Engineer: The target is a putative pre-16S rRNA nuclease from unclassified Candidatus Peregrinibacteria, possibly just one domain, and the binder is a nanobody.

Target: MHIQRKERILALDPGSRQTGVAFFDPKVGFAIPLDTLQHSSSEECIRFILQILQERPVERLLVGMPYLPDGSKGEQARKTEQFIQMLQNTLSIPIEAFDERYSSFSTQSDPHAGAACALLSCWLEKEY

Starting nanobody: QVQLVESGGGLVQAGGSLRLSCAASGFTSEILAMAWYRQAPGKEREWVAAITMKRGSTKYADSVKGRFTISRDNAKNTVYLQMNSLKPEDTAVYYCYVLANSDYWGQGTQVTVSA

Where is the site?

Analyst: It centers on the target's D25–A31 loop, flanked by strand residues F23 and I32–L34, with E55 and R56 nearby. Numbering is sequential along each chain, without an antibody scheme. All structures and outcomes here come from computational modelling of the interface, not from measurement.

Engineer: What does the binder swap S57M do?

Analyst: It is predicted to strengthen binding and becomes the working design. This CDR2 position still touches target F30, and methionine probably covers the ring better than small, polar serine. Binder A50 now also meets F30, and binder R55 reaches target P33.

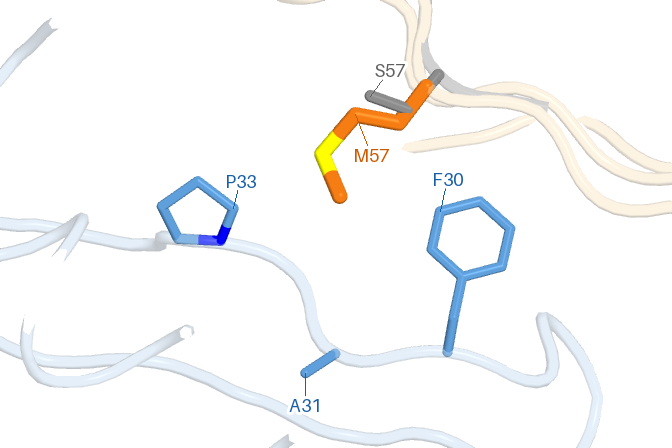
S57M beside target F30 and P33, with the old side chain gray, the new one orange and target residues blue. Throughout, dashed lines are the polar contacts of just the one model drawn; the description keeps to bonds found in a majority of the models.

Engineer: What about T58V with K59L, in CDR2?

Analyst: That is a large predicted loss, with no reliable pose. Binder T58 only grazes target F30, but K59 lies against it and hydrogen-bonds to the target's G29 backbone. Leucine's side chain cannot make that bond, a plausible but unisolated cause.

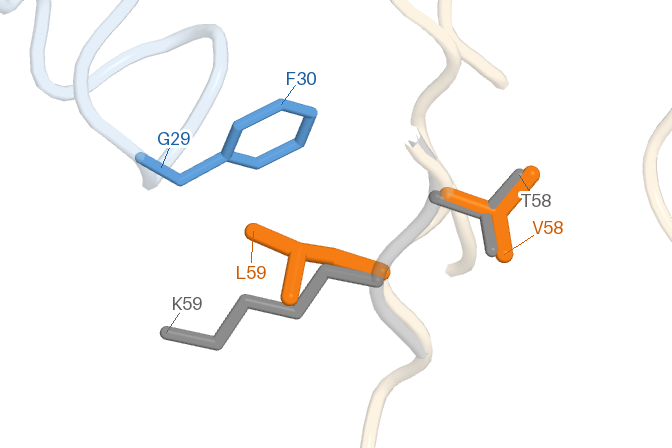
K59L and T58V, overlaid on the earlier pose, near target G29 and F30.

Engineer: And L99F with N101V, in CDR3?

Analyst: The modelled interface deteriorates sharply. Phenylalanine keeps leucine's contacts with target F23, D25 and V28 and adds I32, while valine nearly loses asparagine's contact with target E55. Crowding or the loss of a polar partner could be responsible.

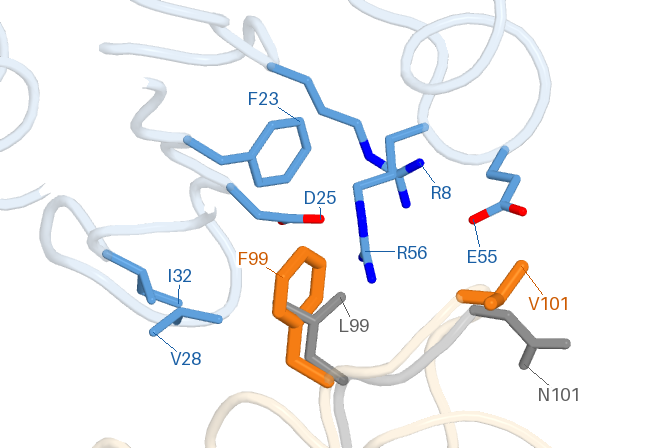
L99F and N101V among target F23, D25, V28, I32 and E55.

Engineer: How do A33W and D103Q fare?

Analyst: They are predicted to weaken binding greatly, leaving the pose uncertain. A33, in CDR1, sits against target V28, where tryptophan may not fit. Glutamine also removes the charge behind CDR3 D103's salt bridges to target R8 and K27.

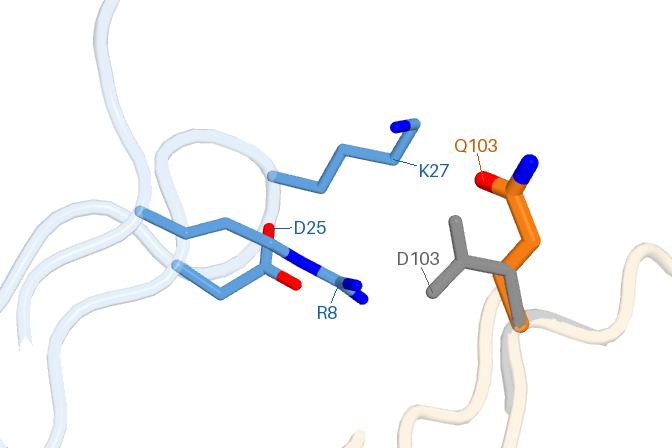
D103Q, overlaid on the earlier pose, near target R8, D25 and K27.

Engineer: What about A33V with D103G?

Analyst: Again the predicted loss is large, and no trustworthy pose emerges. Even valine may crowd target V28, but glycine removes the same salt bridges, so the causes remain entangled.

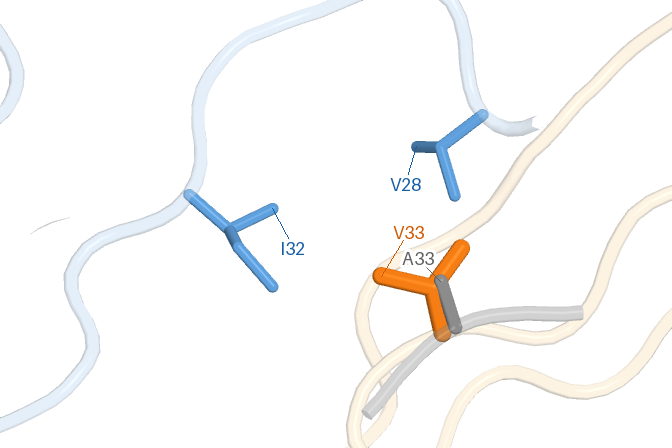
A33V beside target V28 and I32.

Engineer: What happens with Y97W and N101D?

Analyst: The modelled interface deteriorates badly, with no dependable placement. In CDR3, Y97 lies along target K27, and N101 meets target E55. Tryptophan may be too bulky, and aspartate could repel the glutamate.

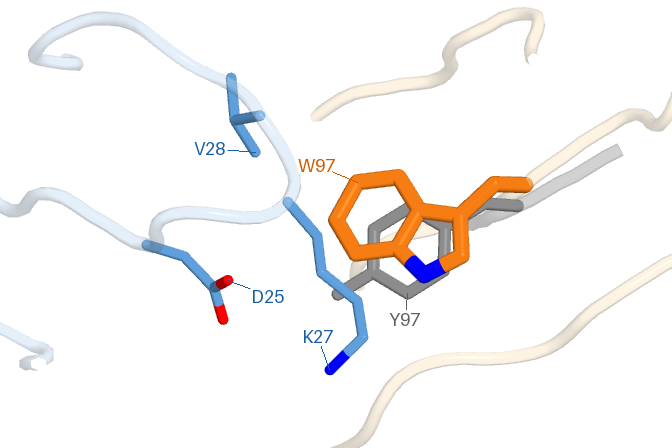
Y97W near target D25, K27 and V28.

Engineer: And A33Q with Y97R?

Analyst: Predicted binding weakens greatly, and the pose is unresolved. Glutamine puts a larger, polar group by target V28, while arginine replaces the ring beside target K27 with a like charge. Either could hurt.

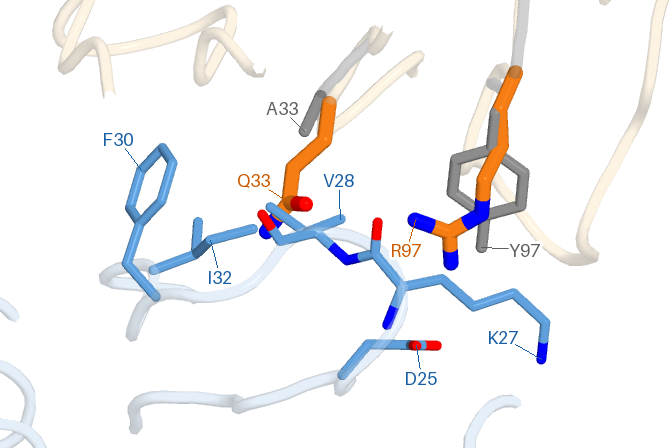
Y97R and A33Q, overlaid on the earlier pose, near target K27 and V28.

Engineer: How about L32F with T52N?

Analyst: A heavy predicted loss follows, without a credible pose. In the working design, CDR1's L32 touches target L34 and R56, and CDR2's T52 touches target F30 and I32. Extra bulk at the first or an amide at the second may fit poorly.

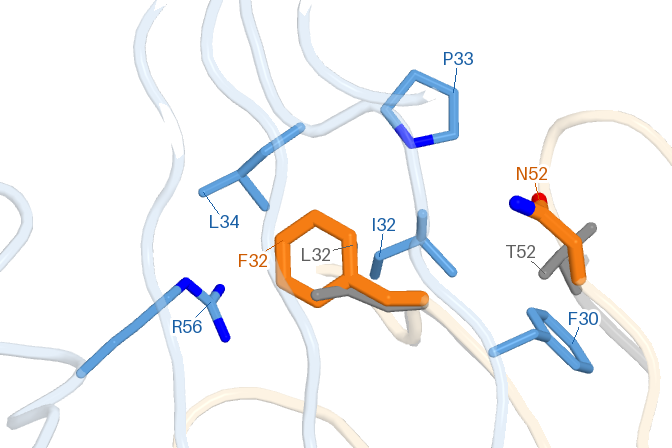
L32F and T52N near target F30, I32, L34 and R56.

Engineer: What do I51L and R55E do in CDR2?

Analyst: Predicted binding is essentially unchanged, so the working design stays. Position 51 still just brushes target F30, and position 55 still meets target P33, though binder W105 loses target K27. Charge at binder position 55 seems to matter little here.

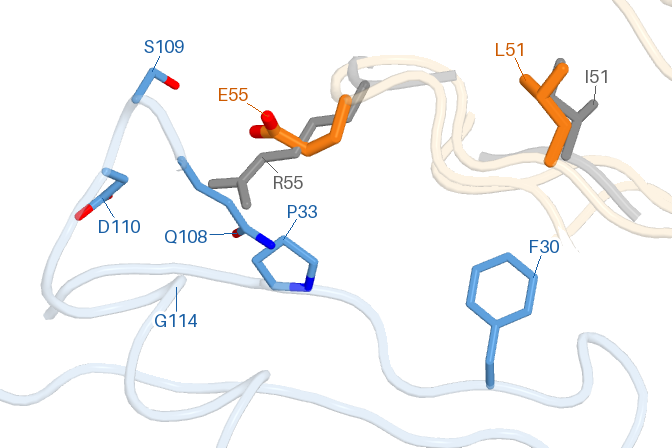
R55E and I51L near target F30, P33 and Q108.

Engineer: And A50L alone?

Analyst: The modelled interface deteriorates severely, and no convincing pose remains. This CDR2 alanine nestles against target V28 and F30, apparently leaving no room for leucine despite the hydrophobic surroundings.

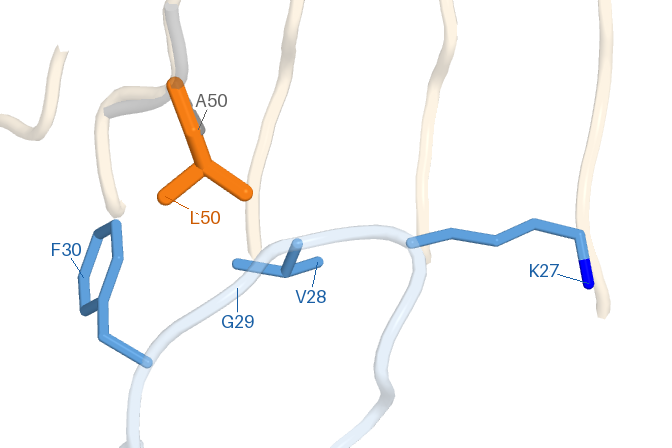
A50L, overlaid on the earlier pose, against target V28 and F30.

Engineer: What comes of T52S with S102P?

Analyst: The modelled interface improves, and both swaps join the working design. Serine keeps target F30 but gives up I32, and binder D103 loses its salt bridge to target K27. Position 102 has no steady contact before or after. Proline may stiffen CDR3, but the contacts don't explain the gain.

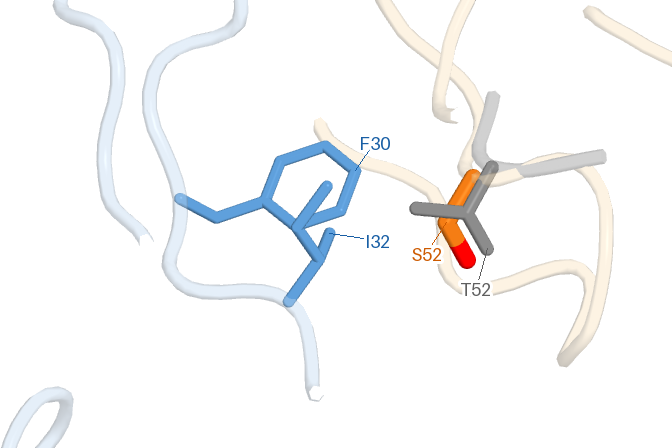
T52S beside target F30 and I32.

Engineer: How does Y97T fare?

Analyst: It is predicted to weaken binding. Threonine hydrogen-bonds to target K27, as does binder V98's backbone, and binder D103 regains its salt bridge. Those additions apparently cannot replace an aromatic ring lying along the lysine.

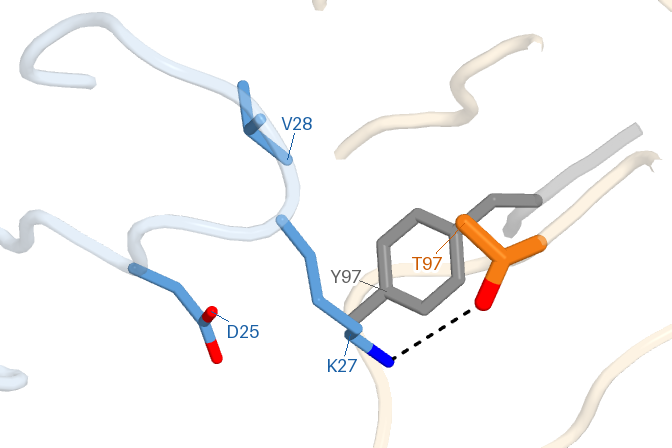
Y97T near target D25, K27 and V28.

Engineer: What about M53L with R55N, in CDR2?

Analyst: This step is a predicted gain, and both swaps carry forward. Position 53 makes no lasting contact either way. Asparagine keeps target P33 but drops arginine's hydrogen bond to target Q108. Binder K54 now lies across target I32 and P33 and hydrogen-bonds to L34's backbone, suggesting the loop settles better.

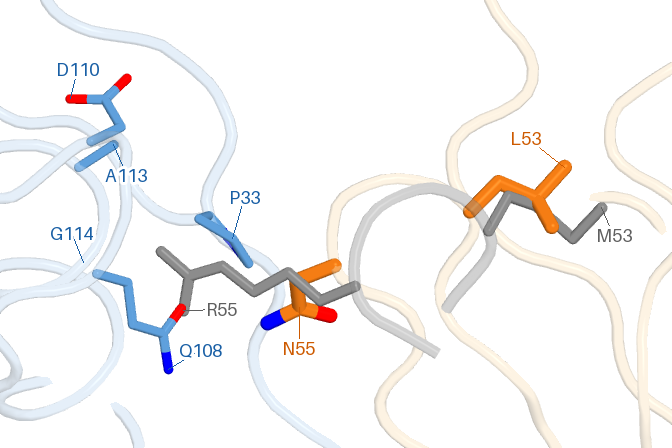
R55N and M53L near target P33 and Q108.

Engineer: And I51F with S52F?

Analyst: Binding is predicted to weaken substantially. Binder F51 only skims target F30, as isoleucine does. F52 keeps F30 and adds target I32 and P33, and binder L32 also reaches I32. But binder K54 loses those two residues and its backbone bond, perhaps displaced by the added bulk.

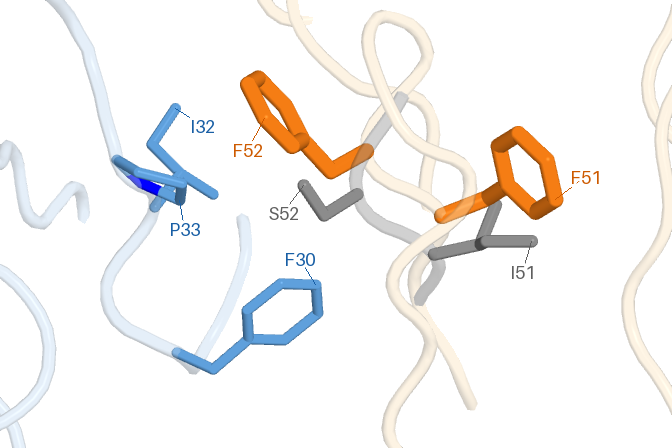
S52F and I51F near target F30, I32 and P33.

Engineer: What do A33L and D103F give?

Analyst: They give a large predicted loss and no reliable pose. Binder D103 now has no salt bridge to lose, only a like charge nearby in target D25. That points toward leucine crowding target V28, though phenylalanine could also disrupt the fit.

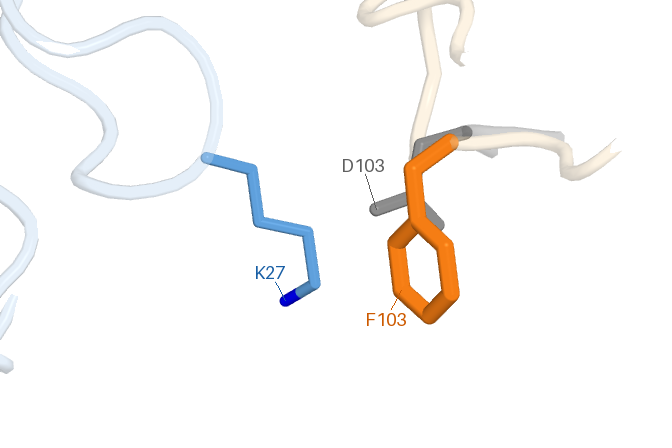
D103F, overlaid on the earlier pose, near target K27.

Engineer: How about N55I?

Analyst: The modelled interface deteriorates. Isoleucine still touches target P33, but binder K54 no longer rests against target I32, P33 and L34. Asparagine may favor a loop shape that branched isoleucine adopts less easily.

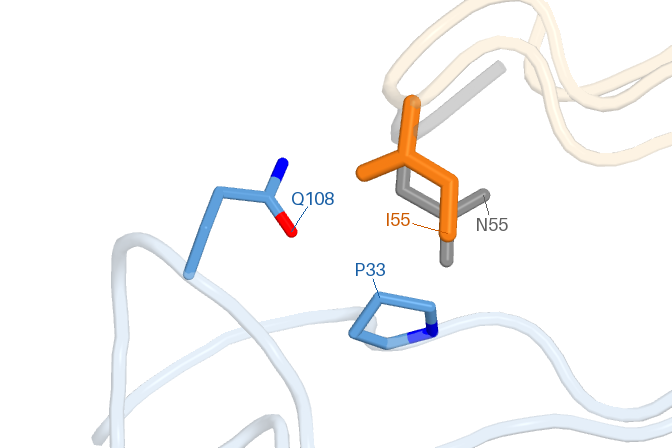
N55I beside target P33 and Q108.

Engineer: And S52T with N55G?

Analyst: The pair is predicted to weaken binding. Threonine recovers target I32, but glycine leaves target P33, and binder K54 loses I32, P33 and its bond to L34's backbone. Either swap might unsettle CDR2.

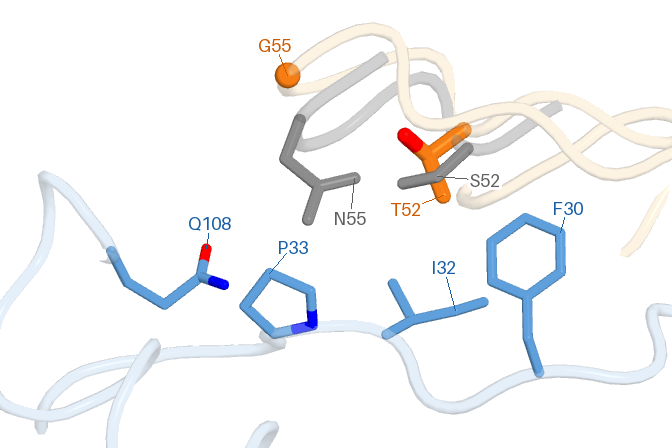
S52T and N55G near target F30, I32 and P33.

Engineer: Which design is best overall?

Analyst: The one carrying T52S, M53L, R55N, S57M and S102P. Its modelled interface is confident, with a large predicted gain over the start.

Final nanobody: QVQLVESGGGLVQAGGSLRLSCAASGFTSEILAMAWYRQAPGKEREWVAAISLKNGMTKYADSVKGRFTISRDNAKNTVYLQMNSLKPEDTAVYYCYVLANPDYWGQGTQVTVSA

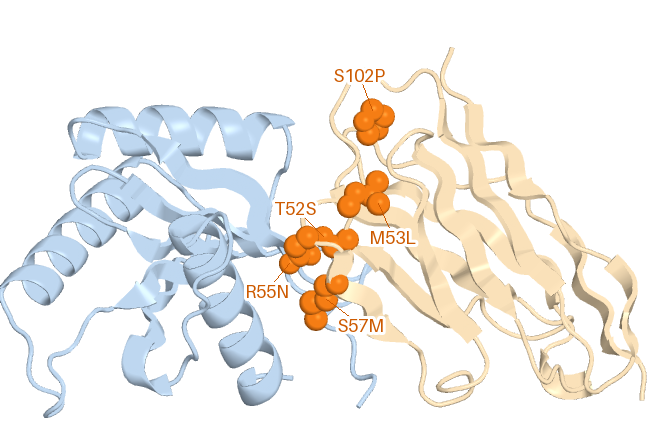
The final complex, target pale blue and binder pale orange, with side chains changed from the start as orange spheres.

Engineer: What does this target want from a binder?

Analyst: The predictions favor a close fit around its protruding loop. Target V28 and F30 suit small binder residues at 50 and probably 33 and 52, with leucine at 99 and methionine at 57. Target K27 is met by binder aromatics Y37, Y97 and W105, while binder Y37, W47 and K59 hydrogen-bond to the loop's backbone.

Along the target's I32–L34 strand, they favor binder K54 lying across the surface, with asparagine at 55. Binder L32 contacts target L34 and R56, and neutral, polar N101 bonds to target E55's backbone.

They disfavor added bulk near target V28 and F30, trading binder Y97's ring for polar contacts, and swaps that dislodge binder K54. Much of this rests on paired swaps, so the clearest evidence is at binder positions 50, 55, 57 and 97.